# Tuning an antibody against a DUF4402 protein

The target, a DUF4402 domain-containing protein from Gammaproteobacteria: MSIQFSSGLRDHLLISGSFKSALDGGVIRIYAGTMPATANADSSSLTVLCTISLDATGTGLTWGSTVTAGILSKNTAEVWRGLIANTGTATFFRFMAISDTGAASTTDKRVQGTIGLVGADLNFSNVNLVAGDYRVIGSLNVTLPMV

The starting antibody Fv: VH: QVQLVQSGAEVKKPGSSVKVSCKASGGTLSNHPVSWVRQAPGQGLEWMGWIVASSGAANYAQKFQGRVIITADESSNTAYMELNSLKSEDTAVYYCAKELVKTLGGSEYYTYIGLGIWGQGTMVTVSS VL: DIVLTQTPLSLPVSLGDQASISCRSSQSLLGGNGYSNVHWYLQKPGQSPKLLIYKVSNRFSGVPDRFSGSGSGTDFTLKISRVEAEDLGVYFCSQLQEPDIITFGAGTKLELK

Folding the sequences together gives this model.
Amino acid sequence: MSIQFSSGLRDHLLISGSFKSALDGGVIRIYAGTMPATANADSSSLTVLCTISLDATGTGLTWGSTVTAGILSKNTAEVWRGLIANTGTATFFRFMAISDTGAASTTDKRVQGTIGLVGADLNFSNVNLVAGDYRVIGSLNVTLPMV
Amino acid sequence: QVQLVQSGAEVKKPGSSVKVSCKASGGTLSNHPVSWVRQAPGQGLEWMGWIVASSGAANYAQKFQGRVIITADESSNTAYMELNSLKSEDTAVYYCAKELVKTLGGSEYYTYIGLGIWGQGTMVTVSS
Amino acid sequence: DIVLTQTPLSLPVSLGDQASISCRSSQSLLGGNGYSNVHWYLQKPGQSPKLLIYKVSNRFSGVPDRFSGSGSGTDFTLKISRVEAEDLGVYFCSQLQEPDIITFGAGTKLELK
């Protein structure tokens, strides 16, 4: 399964600016339940297990400033982590603005991908999250496909 | 193993500000929080906020937002707490303290087990 | 912010007594079933607070087994099975919840009758 871009993100990339300029300052929300078919679709009724921010402060995350072999990665100077708010099984994530509620939208800028043990867009060693503990995202890479 | 050593006592006038330092030794300030906690004479503990030295990211208790600035200098291994617009009710001992970390799965999954490392405290007296 | 209410505020005891201190949260806390980020500290006169119990029921290193913690949701308890002189001081509960905001209870002074 490939990482998905919302319509708002795709439009930004074509008209306004870069991936980094669209998404810097956002957070990663880790969800339980069925991943919506697209990043435009409503996720606001699904359970958010954990919100990943800069050092779990609520401060938004930044992407790296260097692209290597067509790959953009998380800012390596940052620790992307969150306090787990709800116990549950992580199934997917969204990188989205802090103010984005996850409601259906064709204008919000979002990245959506699967979470799993292996072969997902974001692999965790354990997908069963326990409220009160901390989850770190050590790496996250995006590319625009050549083919 | 990590020890926190704070700057000395201060006497301040109302309306001024104070900046207390907290230097770590026996280890570094890490990518985990250093908290500031105060205690007025005969009173309980009040958490003021915390900082992560590696990123400069900070959180503040609502009571202190707008009056407190918490910073860190990673190169000197020192955290700072500055409290502005001092009032007599800000007379207190100010502590820095660090969370202890328990790893649950490598570096990617962990929990905090409380403020286990405390500085010696810094008395700040605000009097006219 | 989450408010922790400790009772009693003062607890007079004789040495050898059992002591019990309550900490109640204004909201149900994360983790449940003895896993919440509720910690207990002891502060002796003229000293910095010291960690005693972490995550509801876990004794920190060097803490005697006469100390025990329990609770879940909104209600948490610290018990001392037989109070000794070195146990006198002020006990604080704390919690840690999103966005990593710590709050303390007002404290319970354990003192001789």
């Amino acid at each position: 399964m490939s990482i998905q871009f919302s319509s708002g993100l795709r439009d930004h990339l074509l008209i306004s600016g870069s991936f980094k300029s669209a998404l810097d300052g956002g957070v990663i929300r880790i969800y339980a339940g069925t991943m919506p078919a697209t990043a435009n679709a409503d996720s606001s009724s699904l359970t958010v297990l954990c919100t990943i921010s800069l050092d779990a402060t609520g401060t938004g995350l930044t992407w790296g400033s260097t692209v290597t072999a067509g790959i953009l990665s998380k800012n390596t100077a940052e620790v992307w982590r969150g306090l787990i708010a709800n116990t549950g099984t992580a199934t997917f994530f969204r990188f989205m603005a802090i103010s984005d509620t996850g409601a259906a939208s064709t204008t919000d800028k979002r990245v959506q991908g699967t979470i799993g043990l292996v072969g997902a867009d974001l692999n965790f060693s354990n997908v069963n999250l326990v409220a009160g503990d901390y989850r770190v995202i050590g790496s996250l890479n995006v590319t625009l496909p050549m083919v | 193993q990590v020890q926190l050593v704070q700057s000395g006592a201060e006497v301040k006038k109302p309306g001024s500000s104070v900046k207390v330092s907290c230097k770590a030794s026996g280890g570094t300030l890490s990518n985990h929080p250093v908290s500031w906690v105060r205690q007025a004479p005969g009173q309980g503990l009040e958490w003021m906020g915390w900082i992560v030295a590696s990123s400069g990211a900070a959180n503040y208790a609502q009571k202190f937002q707008g009056r407190v600035i918490i910073t860190a200098d990673e190169s000197s291994n020192t955290a700072y707490m500055e409290l502005n617009s001092l009032k007599s009710e800000d007379t207190a001992v100010y502590y820095c303290a660090k969370e202890l970390v328990k790893t649950l799965g490598g570096s990617e999954y962990y929990t905090y087990i409380g403020l286990g490392i405390w500085g010696q405290g810094t008395m700040v007296t605000v009097s006219s | 912010d989450i408010v922790l209410t400790q009772t009693p505020l003062s607890l007079p005891v004789s040495l050898g007594d059992q002591a019990s201190i309550s900490c109640r949260s204004s909201q149900s806390l994360l983790g449940g079933n003895g896993y919440s980020n509720v910690h207990w500290y002891l502060q002796k006169p003229g000293q910095s607070p010291k960690l005693l119990i972490y995550k509801v029921s876990n004794r920190f290193s060097g803490v005697p087994d006469r100390f025990s913690g329990s609770g879940s949701g909104t209600d948490f308890t610290l018990k001392i099975s037989r109070v000794e002189a070195e146990d006198l001081g002020v006990y604080f509960c704390s919690q840690l919840q999103e966005p990593d905001i710590i709050t303390f209870g007002a404290g319970t002074k354990l003192e001789l009758k």

Heavy and light chain residues carry the prefixes H: and L:, target residues carry none, and numbering is sequential along each chain. All structures and binding outcomes here are computed predictions, not measurements.

The site centres on the target strand from G132 to I137. CDR-H3 pairs with its backbone through H:E108 and H:Y110, while H:Y109 packs against I84 and hydrogen-bonds to D133. CDR-H2 covers the loop around D55 and T57, and the light chain meets L83 and the stretch from V130 to Y134.

## Step 1. H:N59V/L:G31I/L:K55H

With these three replacements, the binder's predicted affinity for the target falls. H:V59 and L:I31 turn glancing contacts into packing on T57 and A131. However, L:H55 loses the lysine's salt bridge to D133 and hydrogen bond to the G132 backbone, and L:N37 also releases G132. A shorter, mostly neutral histidine is plausibly a poor substitute for lysine, though its effect is not isolated.

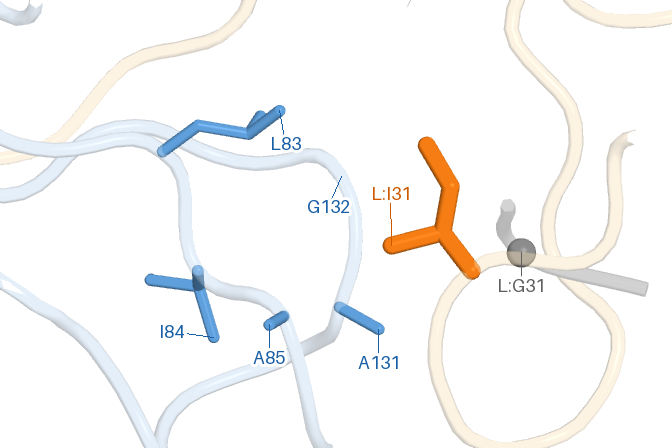
L:G31I near A85, A131 and G132, with the old binder laid onto the new pose, the old side chain gray, the new one orange and target residues blue. In every panel, a dashed line is a polar contact in that particular model; the text counts only contacts that most of the models share.

## Step 2. H:H32Y/H:L104N/L:P99R

Judged against the starting design, this variant's modelled hold on the target is far looser. Beforehand, H:H32 hydrogen-bonds to R81, H:L104 rests against D133, and L:P99 grazes A56 and T57. The variant cannot be placed reliably, so there are no new contacts to show which replacement does the harm.

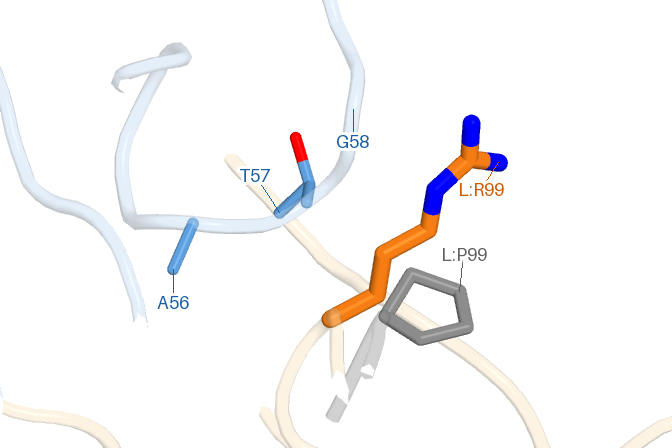
L:P99R beside target A56, T57 and G58.

## Step 3. H:V52I

H:V52I is expected to strengthen the complex, and it is carried forward. Both side chains pack against D55 from CDR-H2. Isoleucine's extra carbon may fill the space more snugly, but the contacts show no clear gain, and H:E108 even loses its hydrogen bond to S125.

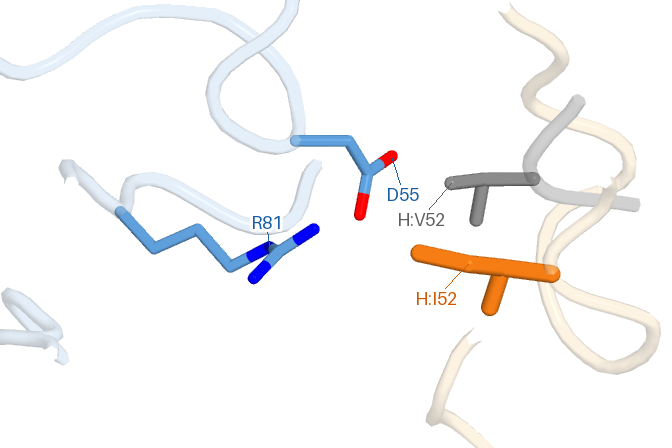
H:V52I with target D55 and R81.

## Step 4. H:S55T

Following H:S55T, the binder is predicted to bind about as tightly as the best design so far. Serine's hydrogen bond to D55 gives way to faint contacts with D55, A77 and V79. This CDR-H2 position seems to tolerate either small hydroxyl side chain, and serine stays.

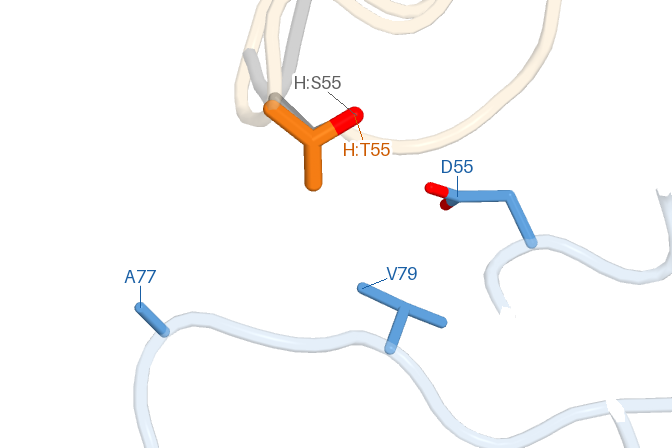
H:S55T with target D55, A77 and V79.

## Step 5. H:T103Y/H:G106S/L:Y35G

With these replacements, computed affinity rises, and all three join H:V52I in the best design so far. In CDR-H3, H:S106 supplies a hydroxyl that hydrogen-bonds to S125, while neither H:T103 nor H:Y103 engages the target steadily. In CDR-L1, L:Y35G gives up packing on V130 and only brushes A131. Elsewhere, H:Y112 loses its hydrogen bond to R81. The new serine bond is an attractive explanation, but no single replacement can take the credit.

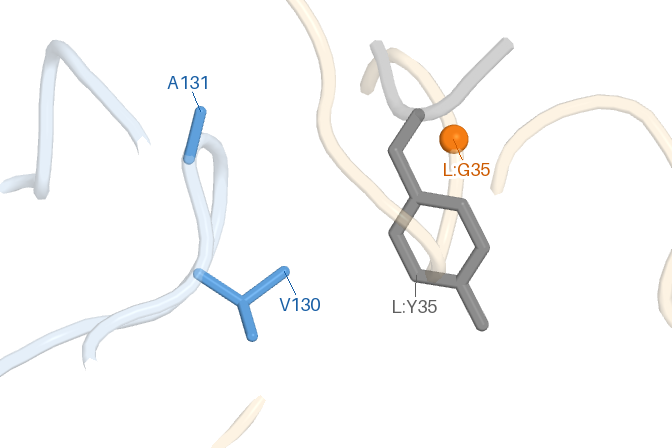
L:Y35G beside target V130 and A131.

## Step 6. L:G31D

Judged against the best design so far, the L:G31D variant's predicted hold is far looser. Like glycine, aspartate hardly reaches A131, but L:N37 loses its hydrogen bond to G132 and L:K55 its salt bridge to D133. Adding a side chain may disturb CDR-L1, and a negative charge may compound the problem on a surface that includes D133.

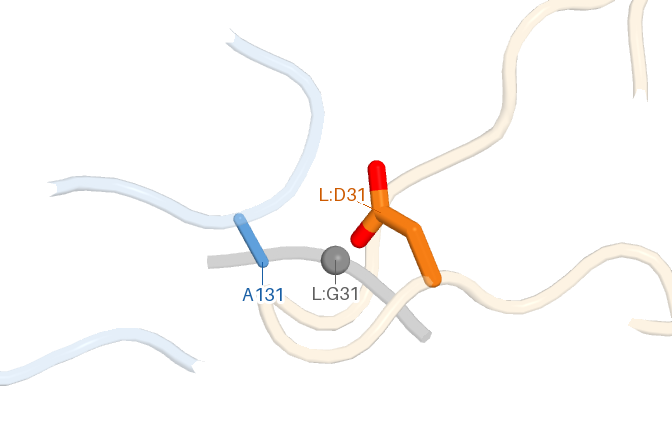
L:G31D beside target A131.

## Step 7. H:Y112S

H:Y112S is expected to leave the strength of the complex about unchanged, and tyrosine is retained. The ring lies against Y134, which serine scarcely reaches. This CDR-H3 contact apparently contributes little: a residue can sit in an interface without carrying it.

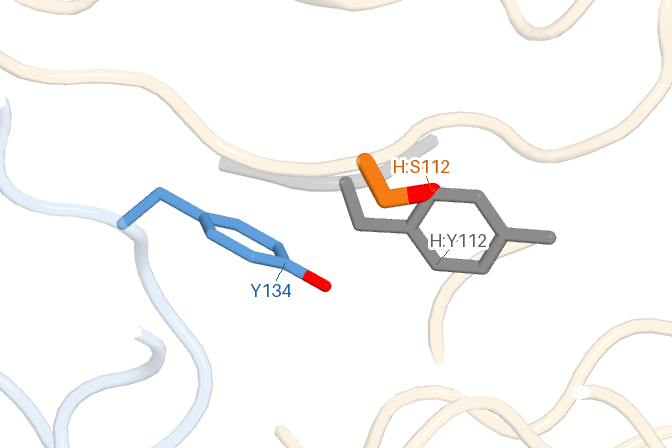
H:Y112S next to target Y134.

## Step 8. H:Y109F

Following H:Y109F, the binder is predicted to bind much less tightly. Tyrosine packs against I84, L129 and D133 and hydrogen-bonds to D133 and the V130 backbone. Phenylalanine loses those bonds and settles against N126, L129 and R135. Since the two differ only by a hydroxyl, that group probably anchors the ring.

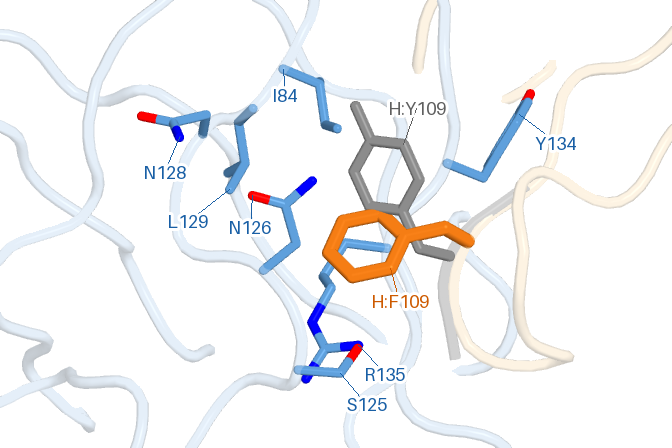
H:Y109F among target I84, N126, L129 and R135.

## Step 9. H:Y109D

With H:Y109D, modelled affinity falls steeply. Aspartate forms a salt bridge with R135, but the tyrosine's packing and hydrogen bonds vanish and the binder shifts on the target. Together with step 8, this suggests that the position needs both the ring and its polar tip.

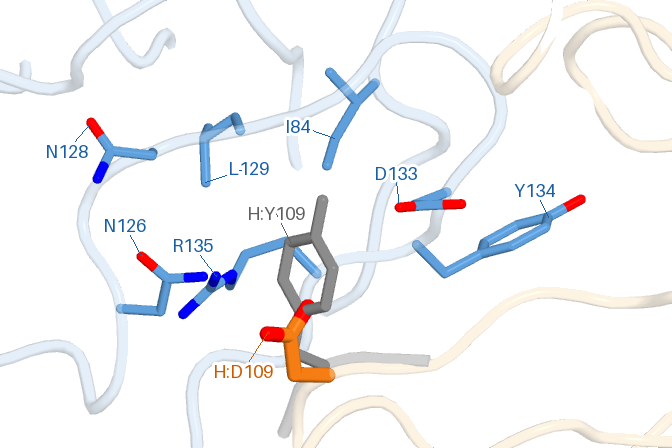
H:Y109D among target I84, L129, D133 and R135.

## Step 10. H:S55T/L:G31D/L:Q97T

Compared with the best design so far, this variant's computed hold is far looser. H:T55 hydrogen-bonds to D55 and packs on V79, L:D31 presses against A131, and L:T97 loses the glutamine's faint contact with L83. As in step 6, L:N37 releases G132 and the L:K55 salt bridge breaks. L:G31D is the likely cause, since it does similar damage alone.

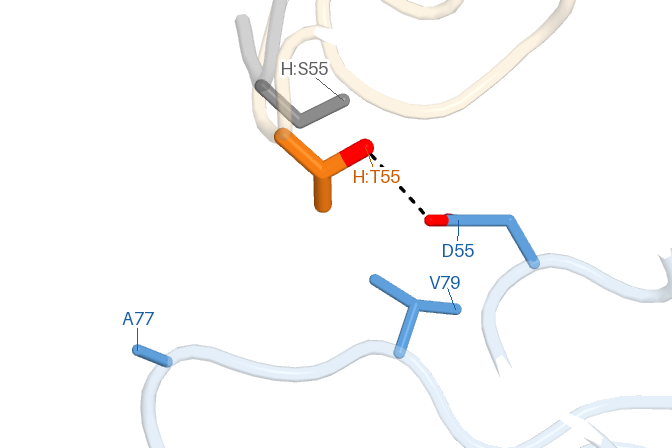
H:S55T, one of this step's replacements, with target D55, A77 and V79.

## Step 11. L:G31H

L:G31H is expected to weaken the complex. Histidine packs against A131 and G132, making more contact than glycine does, yet H:E108 loses its salt bridge to R135. The local gain may come at the cost of fit elsewhere.

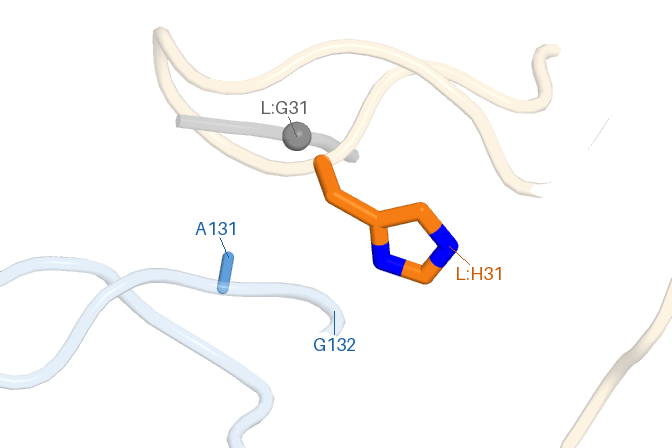
L:G31H beside target A131 and G132.

## Step 12. L:G31Y

Following L:G31Y, the binder is predicted to bind less tightly. The large ring merely skims A85, and the links from L:N37 to G132 and from L:K55 to D133 break again. Every variant with a side chain here fares worse, suggesting that CDR-L1 needs glycine's small size or backbone freedom.

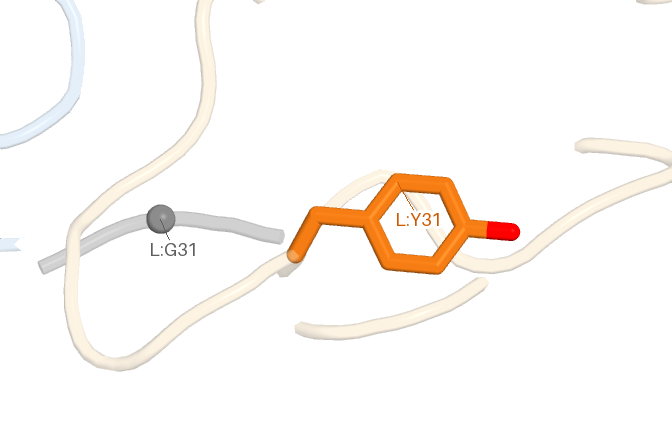
L:G31Y, with the old binder laid onto the new pose and no target residue near enough to draw.

## Step 13. H:Y110D

With H:Y110D, predicted affinity falls sharply. Tyrosine pairs with the Y134 backbone, lies against Y134 and V136, and hydrogen-bonds to R81. The variant has no trustworthy bound arrangement. Aspartate could in principle make the same backbone bond, so the loss probably reflects the missing ring and reach, or the added charge.

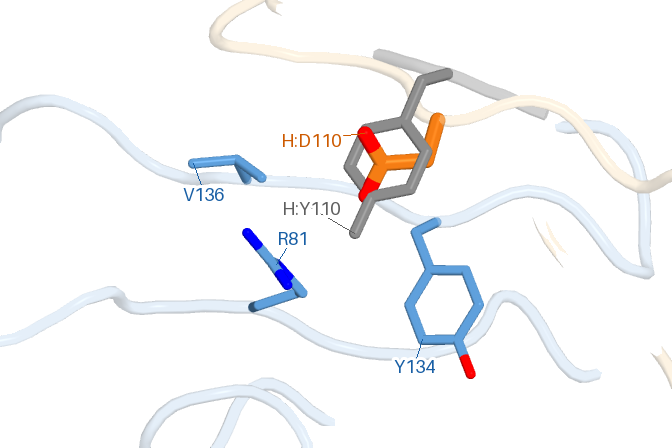
H:Y110D with target R81, Y134 and V136.

## Step 14. H:A57E

Judged against the best design so far, the H:A57E variant's modelled hold is far looser. The CDR-H2 alanine sits directly against D55, where a longer, negative glutamate would plausibly bring crowding and repulsion. The variant's placement is too uncertain to confirm this.

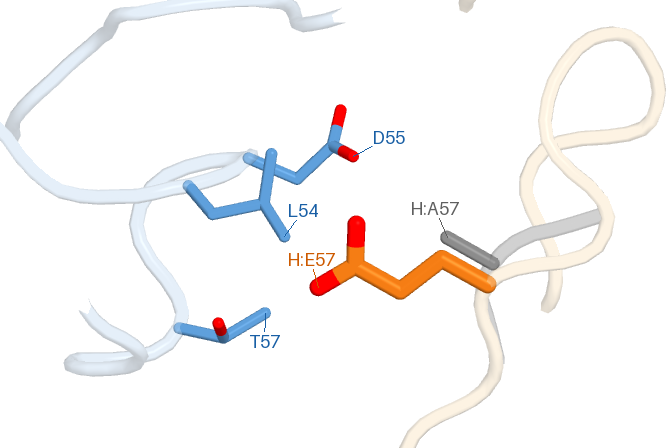
H:A57E near target L54, D55 and T57, with the variant laid onto the earlier design's pose.

## Step 15. L:L96Q

L:L96Q is expected to weaken the complex greatly. The CDR-L3 leucine packs against L83, whereas polar glutamine finds no lasting contact, and H:Y109 also slips off L129. The hydrophobic pairing of leucines appears to be an important support.

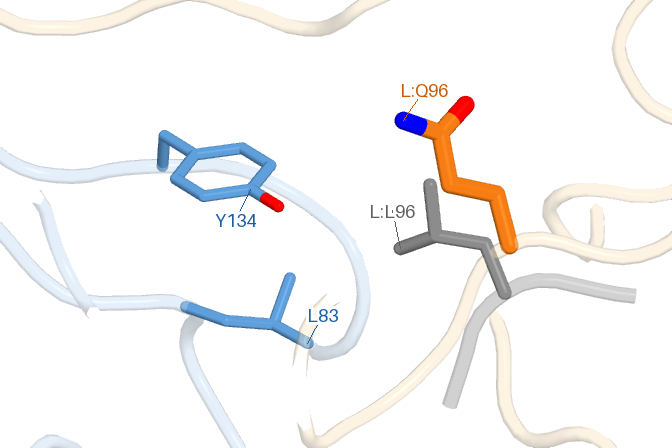
L:L96Q with target L83 and Y134.

## Step 16. L:Q97W

Following L:Q97W, the binder is predicted to bind less tightly. Glutamine lightly touches L83, while tryptophan makes no stable target contact, although neighbouring L:L96 gains packing on Y134. The contacts do not clearly explain the decline.

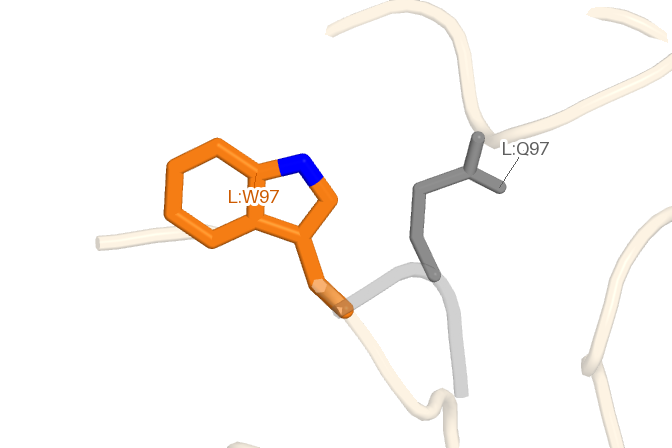
L:Q97W, with no target residue near enough to draw.

## The final design and what the target wants

The best design overall comes from step 5 and carries H:V52I/H:T103Y/H:G106S/L:Y35G. It is predicted to bind far better than the start, with a confidently modelled interface.

Its sequence: VH: QVQLVQSGAEVKKPGSSVKVSCKASGGTLSNHPVSWVRQAPGQGLEWMGWIIASSGAANYAQKFQGRVIITADESSNTAYMELNSLKSEDTAVYYCAKELVKYLGSSEYYTYIGLGIWGQGTMVTVSS VL: DIVLTQTPLSLPVSLGDQASISCRSSQSLLGGNGGSNVHWYLQKPGQSPKLLIYKVSNRFSGVPDRFSGSGSGTDFTLKISRVEAEDLGVYFCSQLQEPDIITFGAGTKLELK

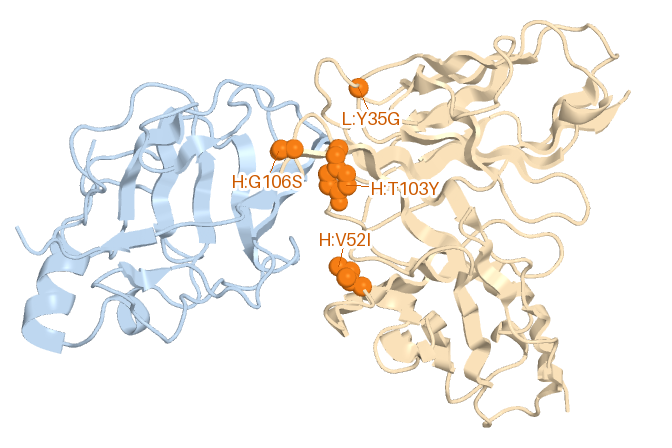
The final complex, with the target pale blue, the binder pale orange and side chains that differ from the start as orange spheres.

The predictions favor a CDR-H3 that pairs with the target strand at Y134 and V136 and keeps the tyrosines H:Y109 and H:Y110, which combine ring packing with hydrogen bonds. Around this core, the final model matches charges: H:E108 with R135, L:K55 with D133, and L:D100 with R81. Hydrophobic L:L96 suits L83, while H:I52 and small H:A57 suit the D55 loop. H:S106, reaching S125, is favored as part of a set with H:Y103 and L:G35. There is some freedom at H:S55, which accepts threonine, and H:Y112, which accepts serine.

The predictions argue against acidic replacements at H:A57, H:Y109 or H:Y110, removing the H:Y109 hydroxyl, making L:L96 polar, or putting a bulky ring at L:Q97. They also favor leaving L:G31 as glycine, since side chains there repeatedly come with broken polar contacts elsewhere in the interface.